Student: The target is 3-deoxy-manno-octulosonate cytidylyltransferase from Caproicibacter, or possibly one domain of it.

Target sequence: MPVLPYLAIVQARMGSSRLPGKVMADLCSKPIVWHVIERLRLSERVGGIVVAIPTGARDDVLSAYLHEIGAEVFRGSETDVLSRFCQASRAHPSHAIVRVTADNPLFDPKVLDETVKYFEKGGYRYARTEGFPLGVGAEVFTASLLEEANGRAITPYEREHVTPYMYTSQESRGAYNCGKNRSRIRFTVDTEEDLLFMRKIYGHFFRGVHNFFLDDILAYLGEEI

Starting minibinder, 63 residues: MKKILPDELVSKSEVRVLRKFLKKILKRDGIDKNIDDMTYSELWELYEELREENGNKPFKDLF

Structure prediction before any mutation:
Amino acid sequence: MPVLPYLAIVQARMGSSRLPGKVMADLCSKPIVWHVIERLRLSERVGGIVVAIPTGARDDVLSAYLHEIGAEVFRGSETDVLSRFCQASRAHPSHAIVRVTADNPLFDPKVLDETVKYFEKGGYRYARTEGFPLGVGAEVFTASLLEEANGRAITPYEREHVTPYMYTSQESRGAYNCGKNRSRIRFTVDTEEDLLFMRKIYGHFFRGVHNFFLDDILAYLGEEI
Amino acid sequence: MKKILPDELVSKSEVRVLRKFLKKILKRDGIDKNIDDMTYSELWELYEELREENGNKPFKDLF
Repeated sequence: MPVLPYLAIVQARMGSSRLPGKVMADLCSKPIVWHVIERLRLSERVGGIVVAIPTGARDDVLSAYLHEIGAEVFRGSETDVLSRFCQASRAHPSHAIVRVTADNPLFDPKVLDETVKYFEKGGYRYARTEGFPLGVGAEVFTASLLEEANGRAITPYEREHVTPYMYTSQESRGAYNCGKNRSRIRFTVDTEEDLLFMRKIYGHFFRGVHNFFLDDILAYLGEEI
Repeated sequence: MKKILPDELVSKSEVRVLRKFLKKILKRDGIDKNIDDMTYSELWELYEELREENGNKPFKDLF
């Protein structure tokens, strides 16, 4: 099996407390999860993409959709998301993992690529995008740290959220940012209001291709670049 | 309280895939039911019923 430098694992499921099934909500005639995958394909650093979903029957339809569009799918535990990530990583060997969640349709592949470059240059085991709008960036960590976390994380919180052990166990963790703190801006989709806001942005920019990125979006919203 | 997206928010892709999936289940089980005009909410209710009858186990034979 070839070993990829970077594997993106997209975390997705039909279960959501505030907007059930949101990963399949309509956004300009495509579901949100489709947009996340398509934006990830624009990354110059990610060598493969796997969508990690639960094995339960609730997610069978999501699995069928992902198969239909040619996405690589891994199915695992609904609640032990850390285990699901670790097993997906084993099935698709790589040196490092990029974690993306499927509720981020304005995920920015350029910001991701810069986060990866920062991760490499600093020799980190764990790094994340910081200071950008929520939902724009990603977390990056070595496959070995993922294995370590899977073996050592104990609490349900650590298992559900994948990276808490990784973040807290590293004395020297990376934080890529651009010098301006824009984390008050939120591009995640968690509620119906978030979806309607996202539809406004996408209605302005999306014409069948993903050719708009963070700076375009900030300018549209009247935010200083 | 609702477990699914409202009909007005769901992707047409989800509705189409759910309908296709249900048609395969109905054929496997020998159920003669026309679902072409069902809404997303109606399709999902049918899916939950069939899923429960299947013991909430995967429909692995359907791909």

Where does it sit?

Tutor: On target loops around P20, M24, D26 and P31, and the helix from A57 to E68, with E192, L195 and R199 at one edge. The structures and binding outcomes are all predictions, with no affinity measurements behind them.

Student: Each variant changes the running best, initially the starting design. With E14L, L18P, R51Y and N56H, is it predicted to be a poorer binder?

Tutor: Yes, far poorer, with no reliable pose. Originally, binder E14, L18 and R51 rest against target M24, V61 and A57 respectively. Proline at 18 may disrupt the first helix, but the replacements can't be judged separately.

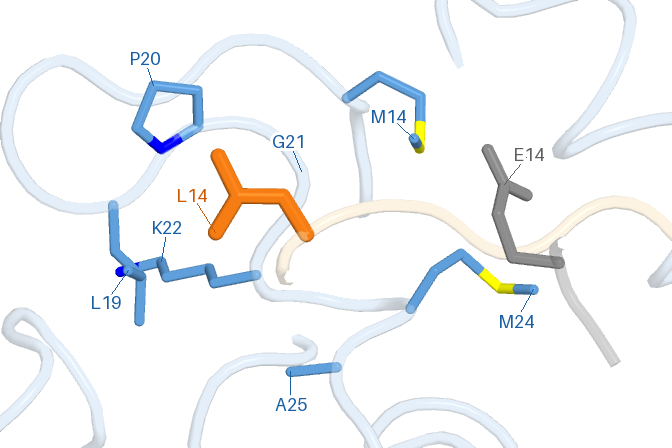
E14L overlaid on the earlier pose near target M24 and A25, with the old side chain gray, the new one orange and target residues blue. The close-ups each come from a single predicted structure, whose polar contacts are dashed; only those that persist from model to model count as bonds in the text.

Student: Does the variant with L5V and Y47R lose predicted affinity?

Tutor: Yes, a great deal, and the model can't place it confidently. Binder L5 normally nestles against target L19, G21 and A25, while Y47 hydrogen-bonds to target D60 and the A57 backbone. Shortening the leucine or losing the tyrosine could be responsible.

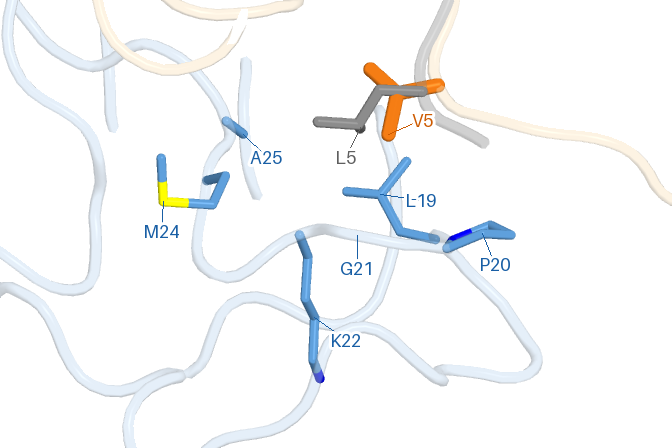
L5V overlaid on the earlier pose, beside target L19, G21 and A25.

Student: L5M, S11V, S13M and E14M together: good idea or bad idea?

Tutor: Bad idea; predicted binding drops sharply, leaving no trustworthy pose. All alter the stretch lying along target L19 to P31 and Y65, where binder S11 makes a backbone hydrogen bond with target M24. Simply adding nonpolar side chains doesn't seem to suffice.

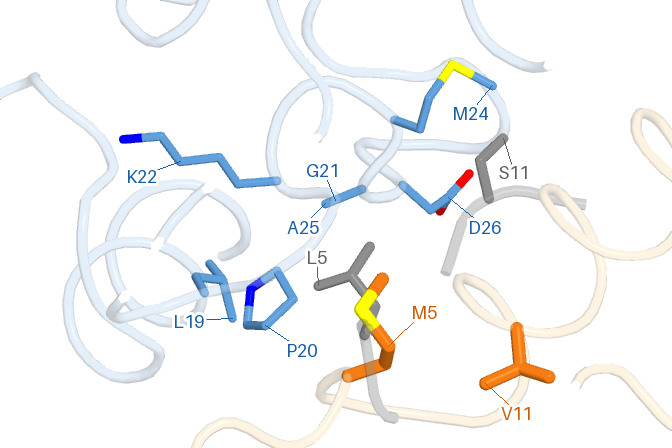
L5M and S11V, with target L19, P20, M24 and D26.

Student: How would you classify the effect of S13P on binding?

Tutor: Decreased, in the prediction. The proline keeps serine's contact with target Y65 and adds target P31, while binder S11 gains a hydrogen bond to the target's M24 backbone. These contacts don't explain the loss.

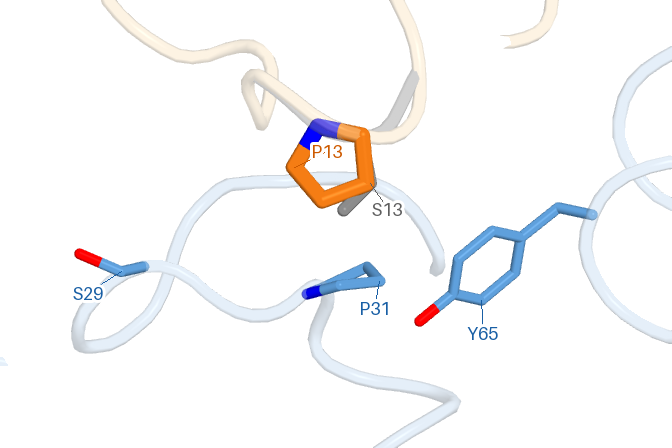
S13P beside target S29, P31 and Y65.

Student: Is the variant with K2R, L18F, T39S and F63I a poorer binder?

Tutor: No, it's predicted to be better, and becomes the running best. Binder F63 has no lasting contact, whereas I63 lies against target S63, A64 and H67. Binder F18 keeps leucine's contact with target V61, S39 stays clear, and R2 approaches the like-charged target R58. Elsewhere, binder S11 gains a hydrogen bond to target D26, and the salt bridge to target E68 passes from binder R16 to K20. The new packing may help, though no replacement can be credited alone.

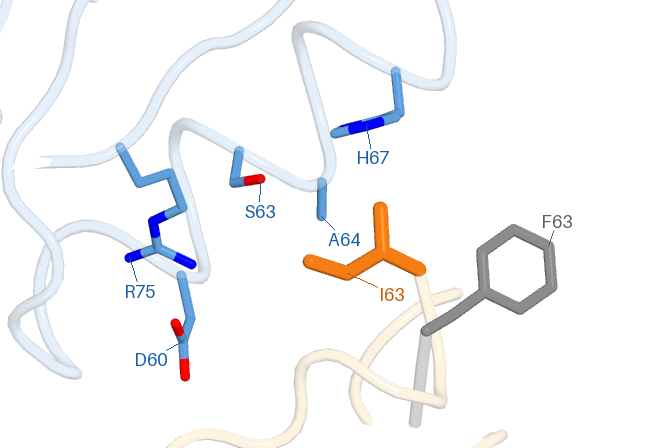
F63I with target S63, A64 and H67.

Student: Does E14V lose affinity?

Tutor: No, it gains a great deal of predicted affinity and is carried forward. In the binder's first helix, glutamate touches only target M24, while valine also meets target P31 and Y65. A compact, uncharged side chain probably suits this largely nonpolar patch better than a carboxylate, which prefers water.

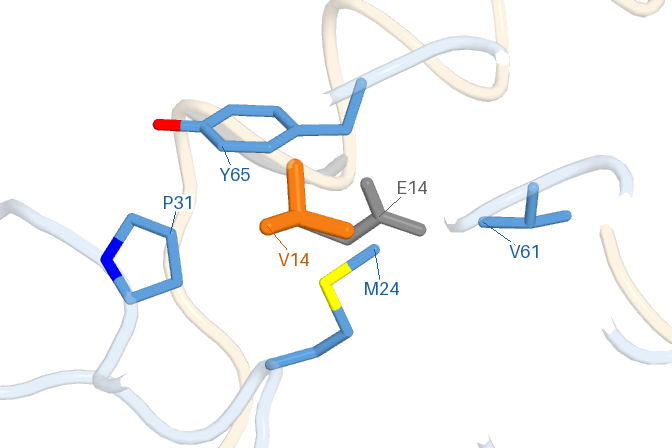
E14V among target M24, P31, V61 and Y65.

Student: What about V14R: good idea or bad?

Tutor: Bad; expected binding falls steeply, and no dependable pose emerges. Arginine is probably too long and too polar for the space valine fills between target M24, P31 and Y65.

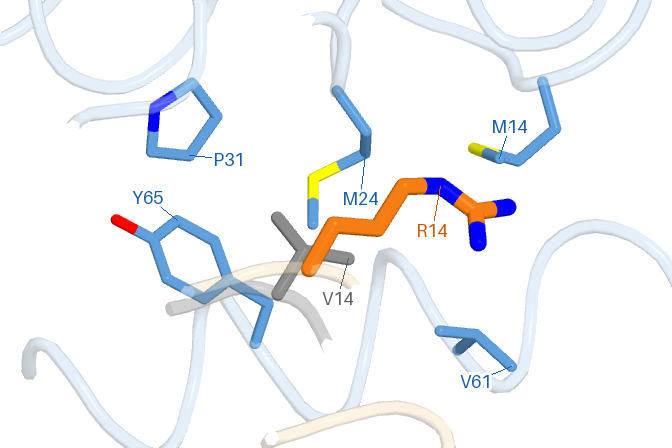
V14R with target M24, P31 and Y65.

Student: Classify the effect of I4T with R51V.

Tutor: Predicted binding is increased, so both stay in the running best. Binder position 4 only grazes target P20 before and after, and position 51, in the second helix, still rests on target A57. Valine may suit that alanine better than a long, charged arginine, but the contacts neither explain the gain nor assign it.

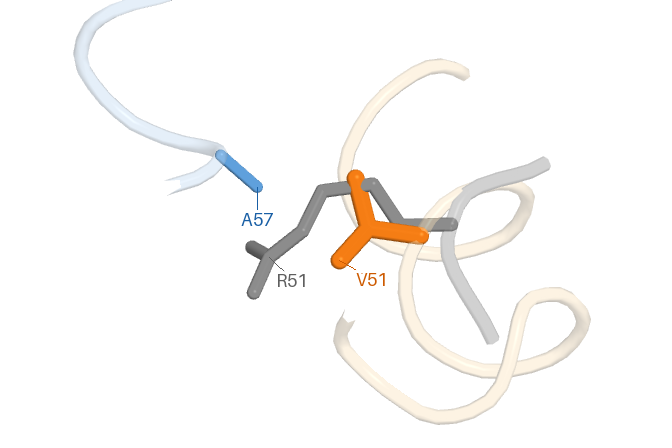
R51V next to target A57.

Student: Is the variant with D29E and K60S a poorer binder?

Tutor: No, it's predicted to be equivalent, so neither is kept. Binder position 29 stays off the interface. Binder K60 leans on target T55 and R75, whereas S60 hydrogen-bonds to target D60 and R75, apparently an even trade.

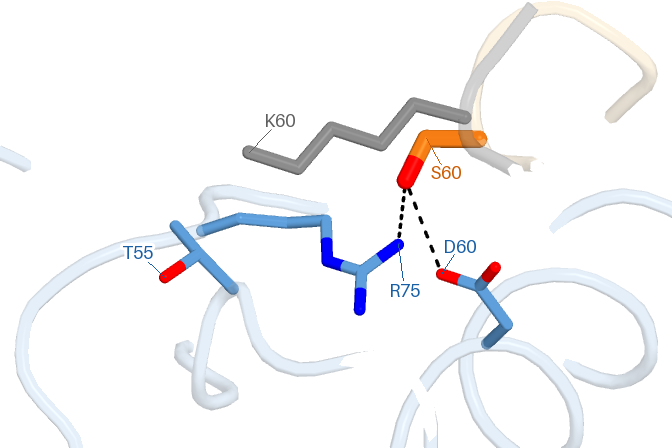
K60S with target T55, D60 and R75.

Student: Does combining E8V, L9K, S11V and P58G lose affinity?

Tutor: Yes, the predicted loss is large, and the pose shifts. Binder positions 9 and 11 let go entirely, giving up backbone hydrogen bonds with target D26 and M24 and leucine's packing against target E192 and L195. Binder L5 loses its hold around target P20, while V8 and G58 merely brush the surface. The binder's opening loop seems to come loose, though no single cause is isolated.

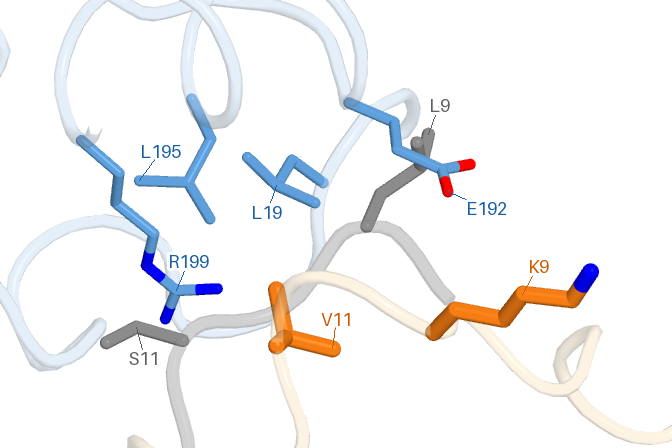
S11V and L9K near target E192, L195 and R199, with the old binder overlaid on the new pose.

Student: Is S11H a good or bad idea?

Tutor: Neither, really. Modelled binding holds steady, and serine stays. Histidine gives up serine's hydrogen bonds with target M24 and D26, and binder L9 loses its bond to target R199. However, the ring lies against target D26 and S29 and hydrogen-bonds to the latter, which may compensate.

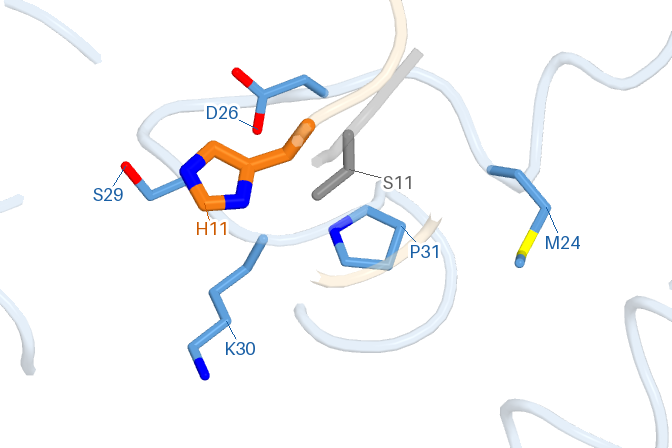
S11H with target M24, D26, S29 and P31.

Student: How do you classify K3F, L9N, P58D and I63L together?

Tutor: Computed binding is decreased. Binder F3 packs against target R58, replacing a backbone hydrogen bond. Binder N9 adds a hydrogen bond to target R199 but leaves target E192, and L63 no longer reaches target S63 or H67. Binder D58 hydrogen-bonds to the target's G56 backbone but puts negative charge near target D60. Repulsion and lost packing could both contribute.

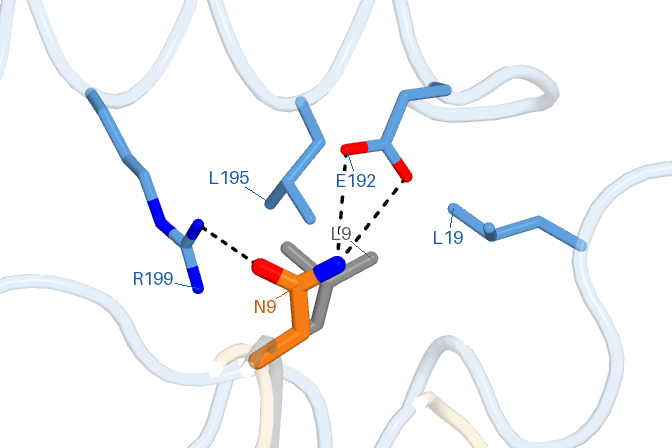
L9N beside target E192, L195 and R199.

Student: Is the variant with V14L and P58L a poorer binder?

Tutor: Yes, far poorer by prediction. Binder L14 retains target M24 but loses target P31 and Y65, suggesting that shape matters there as well as nonpolar character. Binder L58 gives up proline's contact with target A57, and neighboring F59 loses its backbone hydrogen bond to target D60.

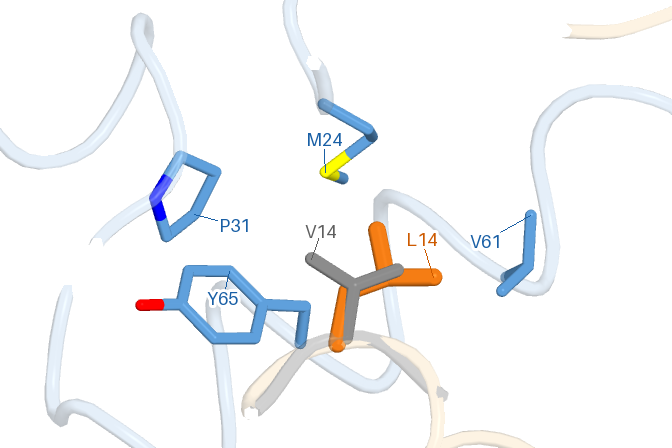
V14L among target M24, P31 and Y65.

Student: Does E8D lose affinity?

Tutor: No, predicted affinity is preserved, and the running best stands. Either acid in this binder loop only skims target R199, so its length probably matters little.

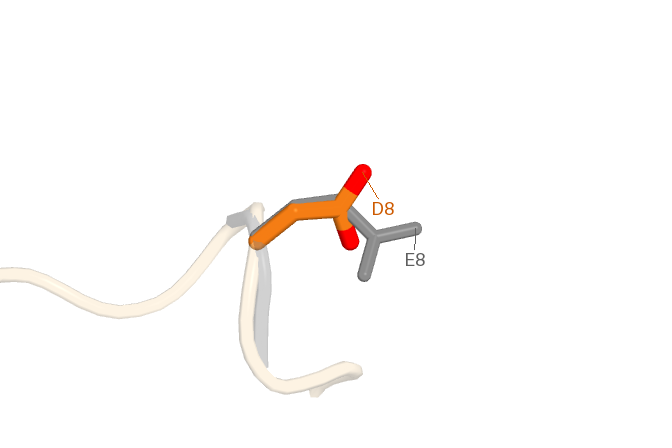
E8D, with no target residue near enough to be drawn.

Student: And F59L: good idea or bad?

Tutor: Bad; predicted binding drops. Binder position 59 loses its backbone hydrogen bond to target D60, and binder P58, K60 and I63 lose contact with target A57, T55 and D60 respectively. Since leucine has the same backbone, the phenylalanine ring may be holding the binder's tail in position.

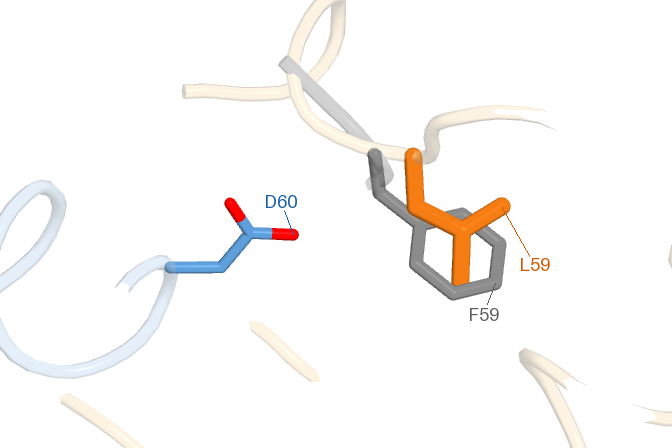
F59L near target D60.

Student: Classify the effect of P58L alone.

Tutor: Decreased, according to the model. Leucine leaves target A57, binder F59 loses its bond to target D60, and binder K60 leaves target T55. Proline's rigid ring probably shapes the tail. The loss is smaller than with V14L included, suggesting that both replacements hurt that variant.

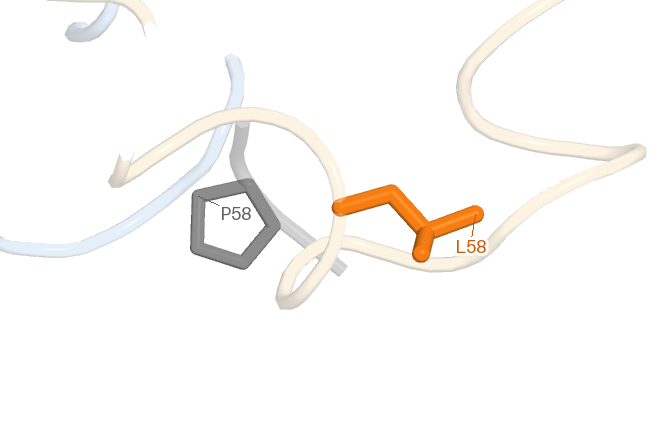
P58L, with the old binder overlaid on the new pose and no target residue close enough to draw.

Student: Which design is best overall?

Tutor: The one carrying K2R, I4T, E14V, L18F, T39S, R51V and F63I. It has a confidently modelled interface and is predicted to bind far better than the start.

Final sequence: MRKTLPDELVSKSVVRVFRKFLKKILKRDGIDKNIDDMSYSELWELYEELVEENGNKPFKDLI

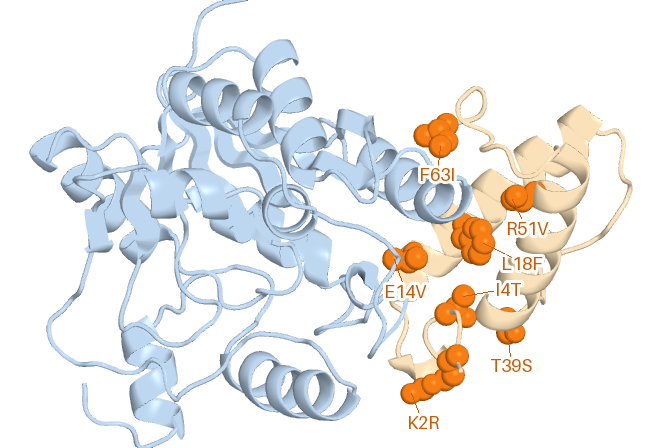
The final complex, with the target pale blue, the binder pale orange and side chains that differ from the start as orange spheres.

Student: What does this target want from a binder?

Tutor: The predictions most clearly favor a compact, nonpolar valine at binder position 14, against target M24, P31 and Y65. Before it, the binder's loop lays leucines at 5 and 9 against the target and makes backbone hydrogen bonds with target P20, M24 and D26. Serine or histidine serves at 11.

Along the target's A57 to E68 helix, the favored design presents nonpolar V17, F18, F21, W44, V51 and I63, with Y47 hydrogen-bonding to target D60 and K20 pairing with target E68. These are modelled contacts rather than individually tested requirements. The tail does best with P58 and F59, apparently for their shape.

The predictions argue against charged or longer side chains at binder position 14, proline at 13, and leucine at 58 or 59. Variants replacing binder L5, L9 or Y47 also fare worse, though always alongside other replacements, so the cautious choice is to keep them.